Student: The target is a damage-inducible protein from Actinomycetes, possibly just one domain of it: MEARELVAALVRRGQTVATAESLTAGLVCATLTEVPGSSAAVRGGLVVYATDLKRTLAGVDADLLAEHGAVHPEVAAQLARGARERCGADWGLGLTGVAGPDPQDGVAPGTVHLAVAGEGVLGARTLRMSGDRGAVRRASVTAALNLLGEQLA

The starting binder is a nanobody, numbered sequentially along its chain: QVQLQESGGGLVQAGGSLRLSCAKSGRTDDLLVTGWFRQAPGKEREFVAAITTVGDRTNYADSVKGRFTILRDKGMNTAYLQMNSLEPEDTAVYYCAASNIIREGNFNPDFWGQGTQVTVSS

The two are predicted to dock like this:
Amino acid sequence: MEARELVAALVRRGQTVATAESLTAGLVCATLTEVPGSSAAVRGGLVVYATDLKRTLAGVDADLLAEHGAVHPEVAAQLARGARERCGADWGLGLTGVAGPDPQDGVAPGTVHLAVAGEGVLGARTLRMSGDRGAVRRASVTAALNLLGEQLA
Amino acid sequence: QVQLQESGGGLVQAGGSLRLSCAKSGRTDDLLVTGWFRQAPGKEREFVAAITTVGDRTNYADSVKGRFTILRDKGMNTAYLQMNSLEPEDTAVYYCAASNIIREGNFNPDFWGQGTQVTVSS
């Protein structure tokens, strides 16, 4: 679902979204806010690039981060919930992964964990991509919008 | 592509115990919940138990609470259903099921196993 369609769907429902982004560094939020009128649908987001900021800003569990590192499906899930709760939105999107070119904590470049959280809802998606750092980041943005769009259909 | 394979079914006397296993393979990284359903002859498939991979939260049907325990093995990508104090009404085909979505009050699986027969004799 394109950003314009997603913003329109949120506005029709009277609902909002927020993001917690690591590898994409705010690109999801930036993409959504390019849509005129997006202030009615987008609360904002957290850029939690450093691992400790995932805990302090987004509320990701410290033991989870210590045991599994920042690139893990459960970290994405907690980022999504954290975005939703900390920003006071109806929906949260969480993204963590390895854009490359180097692996991180034994995780290959192109691995990205996504999650969407809403009232009584948690959805997840894992991407395994090839391509350069920019391609991985852009594909992650597209996939995050699609994951939210599936919940609004 | 998620594949679920049940094992551990069989014949057991009333009051006995049985442990079912569900091995998960394929694209399992985004599975958020694994659980068990059962179907007795002539009846609709009913929910038995579920466990989340986020937070290890469990949920049980009222008919099995206190008798059945759902567990998972993090390292082996496997879920288990420990069934104690079995009664003839527990006789059914048991299906492993999974989803990449959790909805409160509702487990609508996206993926299903082939089923394993459990028969409880009096």

Tutor: Every structure and outcome here comes from computation, with no measured affinities behind them.

Student: How does T28D/I102Y change the binder's affinity for the target?

Tutor: It probably raises it, so this variant becomes the template, the best design so far. Binder position 28, in CDR1, has no lasting target contact with either side chain. Position 102, in CDR3, keeps its backbone hydrogen bond to target L122. Elsewhere, binder T53 settles against target E74, binder V54 moves from E74 to R81, and binder R27 approaches the like-charged target R128. These adjustments may help, but neither replacement can be credited alone.

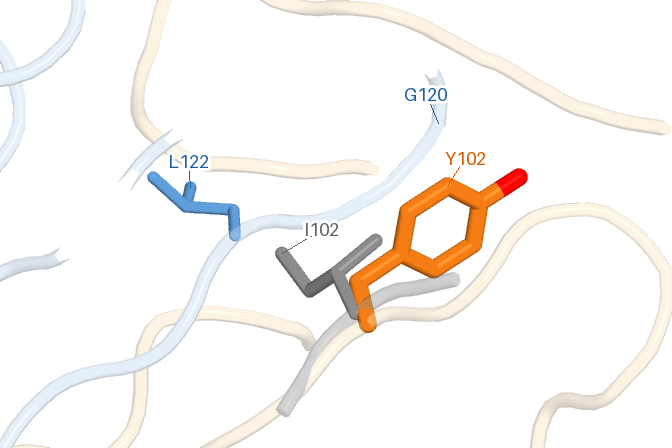
Binder I102Y near target G120 and L122, with the old side chain gray, the new one orange and target residues blue. These views use one predicted model apiece and draw its polar contacts as dashes; some don't hold up in repeat predictions, and the text doesn't count them.

Student: Suppose R103F were introduced into the template. What would happen to its binding?

Tutor: It would probably weaken a great deal. Binder R103, in CDR3, hydrogen-bonds to Q151 on a target helix, whereas the phenylalanine variant has no reliable modelled pose. A rigid, nonpolar ring may fit poorly where a flexible, charged side chain sits, so the lost bond need not be the whole explanation.

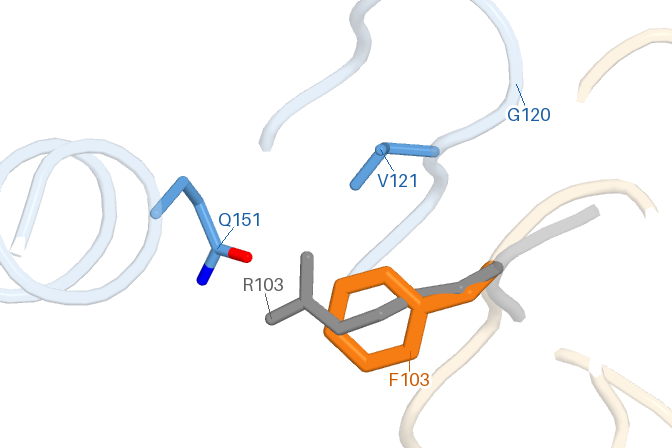
Binder R103F laid onto the template's pose, near target G120, V121 and Q151.

Student: True or false: the D30N variant binds less tightly than the template does.

Tutor: False; predicted binding is roughly equal, and the template stays. Binder D30, in CDR1, lies against target A124 and R125, while asparagine rests on T126, further along the same strand. Asparagine is similar in size but neutral, so the negative charge seems dispensable despite the neighboring arginine.

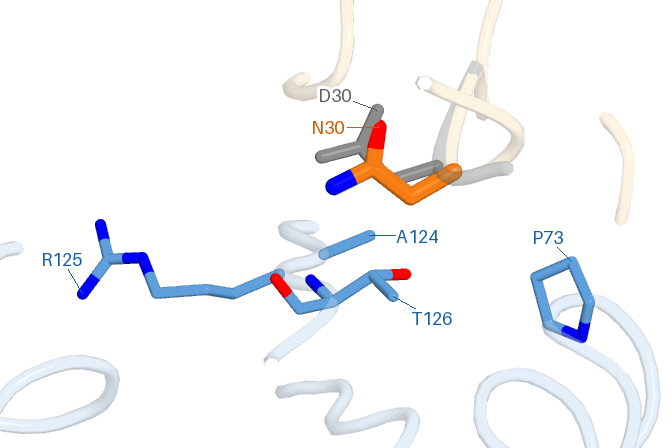
Binder D30N with target P73, A124, R125 and T126.

Student: Does the N100D/I101F variant outperform the template at binding?

Tutor: No, it is predicted to underperform, and the pose shifts. In the template's CDR3, N100 pairs backbone to backbone with target A124 and also hydrogen-bonds to that backbone through its side chain, while I101 touches target G123. In the variant, D100 pairs with target T126, binder Y102 takes over A124, and F101 meets target R125 and E150. The loop has slid along the strand, and binder D30 and T53 lose their earlier contacts. The slip may explain the decline, but this variant cannot tell us which replacement causes it.

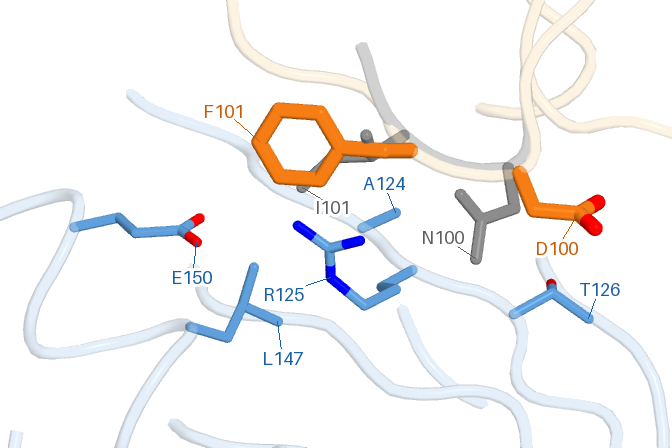
Binder N100D/I101F, with the template laid onto the new pose, near target A124, R125, T126, L147 and E150.

Student: If we swap in the V54T variant, does the binder hold onto the target any differently?

Tutor: Yes, it is expected to lose some hold. Binder V54, in CDR2, nestles among target A77, Q78 and R81 on a helix and L122 on the strand. With threonine, no dependable pose emerges. Threonine has nearly the same shape but trades a methyl for a hydroxyl, which suggests that this spot prefers a nonpolar group.

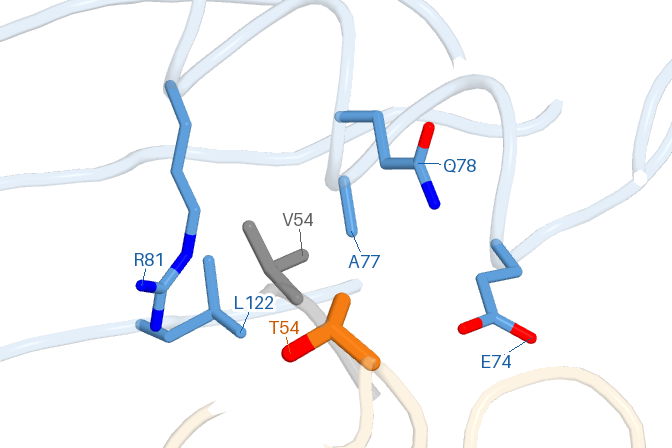
Binder V54T with target E74, A77, Q78, R81 and L122.

Student: Is the T52K/R57K variant a weaker or stronger partner for the target?

Tutor: Much weaker, the prediction suggests, with no convincing placement on the target. Both positions are in the binder's CDR2, where T52 only grazes target L122 and R57 has no persistent contact. A long, charged lysine at 52 could be awkward near the leucine and the positive target R81, but the effects of the replacements cannot be separated.

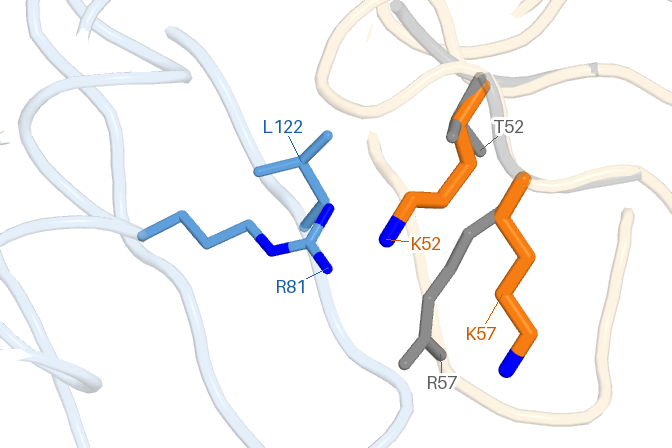
Binder T52K/R57K laid onto the template's pose, near target R81 and L122.

Student: How does N100L/E104P change affinity for the target?

Tutor: It probably lowers it sharply, and the complex cannot be modelled with confidence. In the template, binder N100 hydrogen-bonds to target A124, and binder E104 sits against target G120, bonding backbone to backbone. Leucine lacks asparagine's polar amide, while proline has no backbone NH and restricts the loop's shape. Either could disturb the pairing of CDR3 with the target.

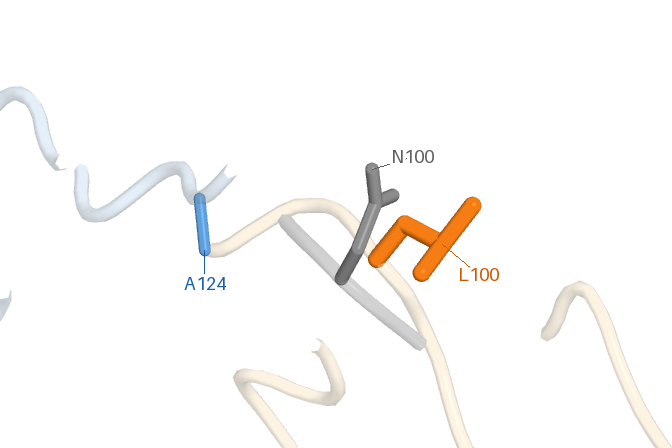
Binder N100L, from N100L/E104P, laid onto the template's pose near target A124.

Student: Suppose L32F were introduced. What would happen to binding?

Tutor: It would likely weaken greatly. Binder L32, in CDR1, rests on L122 and A124 of the target strand, and the phenylalanine variant finds no trustworthy pose. The ring is still hydrophobic, so its greater bulk or flat shape may be the difficulty.

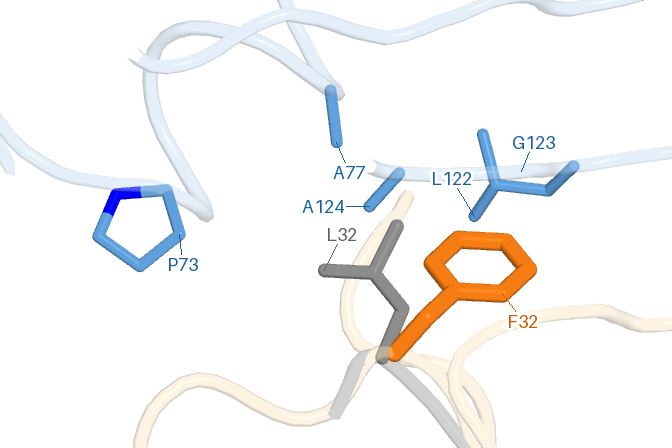
Binder L32F laid onto the template's pose, near target P73, A77, L122, G123 and A124.

Student: True or false: the L32N variant binds less tightly than the template does.

Tutor: True, it is predicted to bind far less tightly, again without a reliable pose. Asparagine is close to leucine in size, but would bring a polar amide to nonpolar target L122 and A124. Taken with L32F, this suggests that the position needs both a hydrophobic side chain and the right shape.

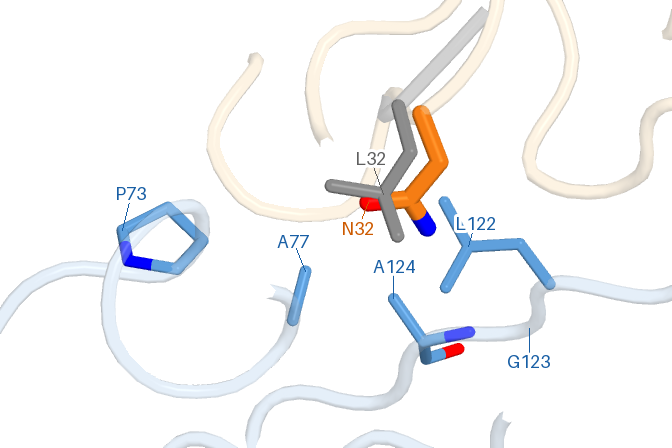
Binder L32N laid onto the template's pose, near target P73, A77, L122, G123 and A124.

Student: Does the E104L variant outperform the template at binding?

Tutor: No, it is expected to underperform badly, and its placement is uncertain. Binder E104 touches target G120 and bonds to it through the backbone, which leucine could in principle do too. The contacts therefore leave the loss unexplained. Perhaps glutamate suits the loop's shape or its exposure to water.

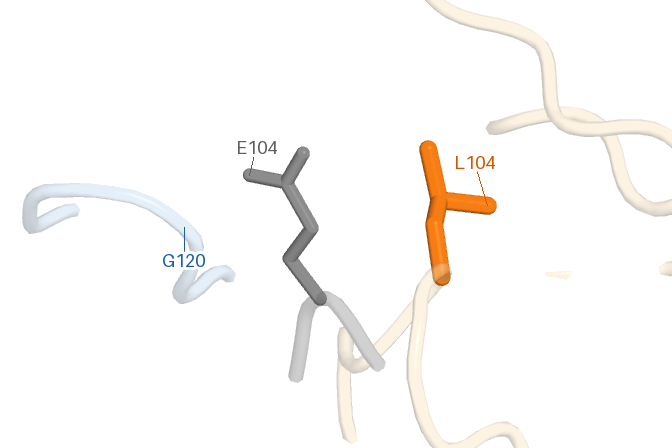
Binder E104L laid onto the template's pose, near target G120.

Student: If we swap in the Y102L variant, does the binder hold on any differently?

Tutor: Yes, it is predicted to lose much of its hold, with no settled pose. Binder Y102 bonds to target L122 through its backbone, as the starting isoleucine does, so an aromatic ring is not required for that bond. The contacts do not explain the drop, though tyrosine and isoleucine both tend to favor extended strands more than leucine does.

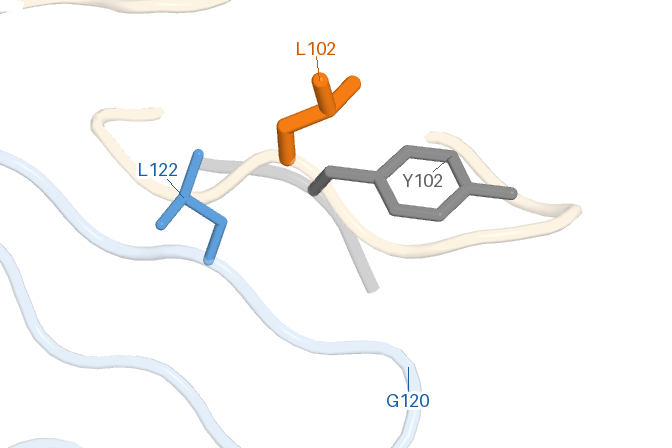
Binder Y102L with target G120 and L122.

Student: Is the R27Y variant a weaker or stronger partner for the target?

Tutor: Far weaker, it appears from the prediction. Binder R27, in CDR1, lies near target R128, so removing its positive charge might be expected to relieve repulsion. Yet the tyrosine variant has no credible pose. The contacts offer no reason, and a nearby like charge is evidently not always an easy gain.

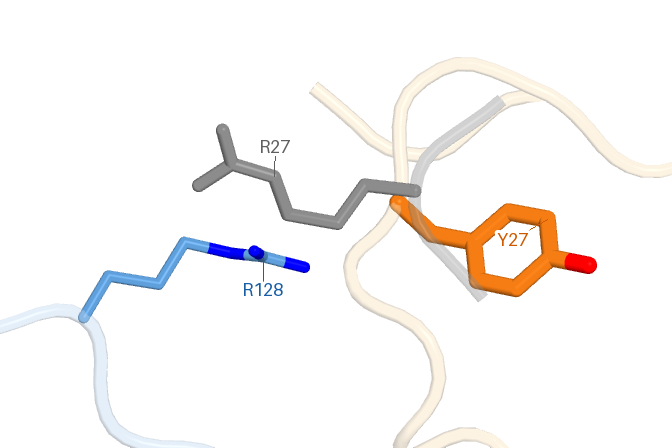
Binder R27Y with target R128.

Student: How does N100T change affinity for the target?

Tutor: It probably lowers it. Threonine keeps the backbone pairing with target A124 but loses the side-chain hydrogen bond that asparagine makes there. Binder V54 also moves from target R81 to E74. Asparagine's amide seems to help secure CDR3, which would fit the poorer predictions for the variants containing N100D and N100L too.

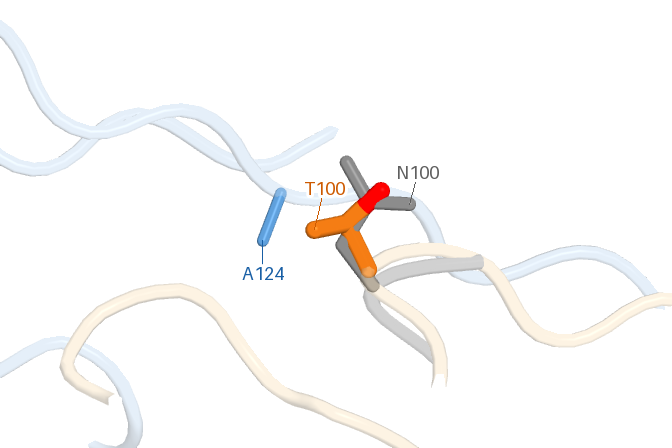
Binder N100T with target A124.

Student: Suppose I101F were introduced alone. What would happen to binding?

Tutor: It would likely improve, and this variant becomes the template. Binder I101 touches target G123, whereas the larger phenylalanine reaches V121 and Q151, plausibly covering more surface between strand and helix. Binder R103 gives up its hydrogen bond to Q151 and leans on V121, so that bond appears dispensable. Binder T52 also comes to rest on target L122. The decline with N100D/I101F now points to N100D, alone or in combination.

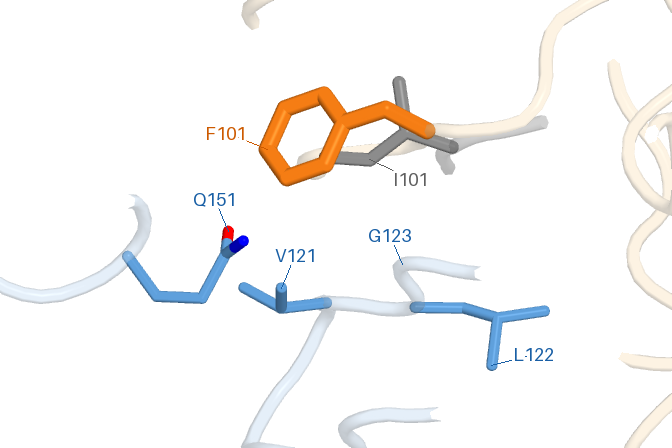
Binder I101F with target V121, L122, G123 and Q151.

Student: True or false: the G55L variant binds less tightly than this template does.

Tutor: False; it is predicted to bind more tightly, and the replacement is kept. Binder G55, in CDR2, has no side chain and only brushes target R81. Leucine reaches target G120 and V121, probably adding nonpolar packing beside the stretch that CDR3 grips. Binder L32 also gains contact with target E74, and binder V54 with Q78.

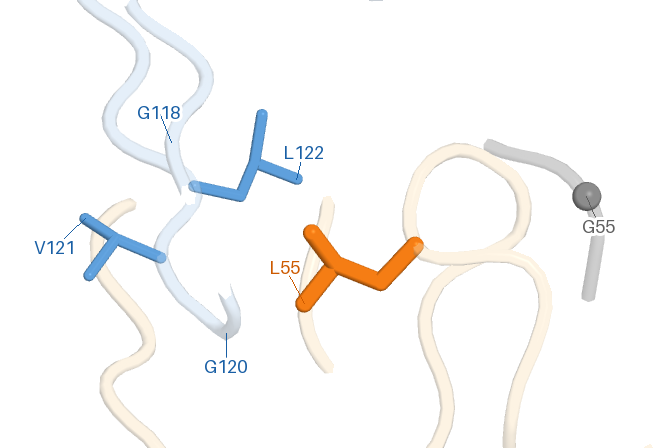
Binder G55L, with the previous template laid onto the new pose, near target G118, G120, V121 and L122.

Student: Which design comes out best overall?

Tutor: The one carrying T28D/G55L/I101F/I102Y. It is predicted to bind far better than the start, with moderate confidence in the modelled interface. Its sequence is: QVQLQESGGGLVQAGGSLRLSCAKSGRDDDLLVTGWFRQAPGKEREFVAAITTVLDRTNYADSVKGRFTILRDKGMNTAYLQMNSLEPEDTAVYYCAASNFYREGNFNPDFWGQGTQVTVSS

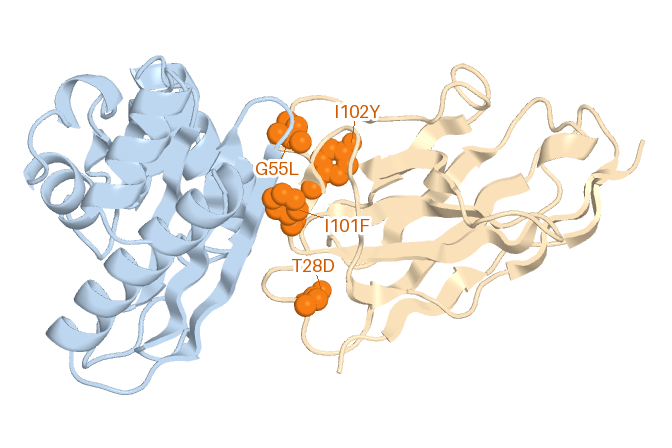
The whole final complex, with the target pale blue, the binder pale orange and the side chains that differ from the start as orange spheres.

Student: What does this target want from a binder?

Tutor: The predictions favor a CDR3 that runs along the target strand, with binder N100, Y102 and E104 bonding to the backbones of A124, L122 and G120. They prefer asparagine at 100 for its amide, tyrosine over leucine at 102, and glutamate over leucine at 104.

Around that pairing, they favor well-fitted hydrophobic side chains on the binder: leucine at 32 against target A124, valine at 54 between the helix and L122, leucine at 55 on G120 and V121, and phenylalanine at 101 on V121 and Q151. Salt bridges join binder D29, D56, R57 and framework R72 to target R128, R81, E119 and E74 respectively, though their individual value is untested. Binder position 30 accepts aspartate or asparagine.

The predictions argue against polar replacements at binder positions 32 and 54, aromatic rings at 27, 32 and 103, the paired lysines at 52 and 57, and changes that loosen CDR3 or slide it along the strand.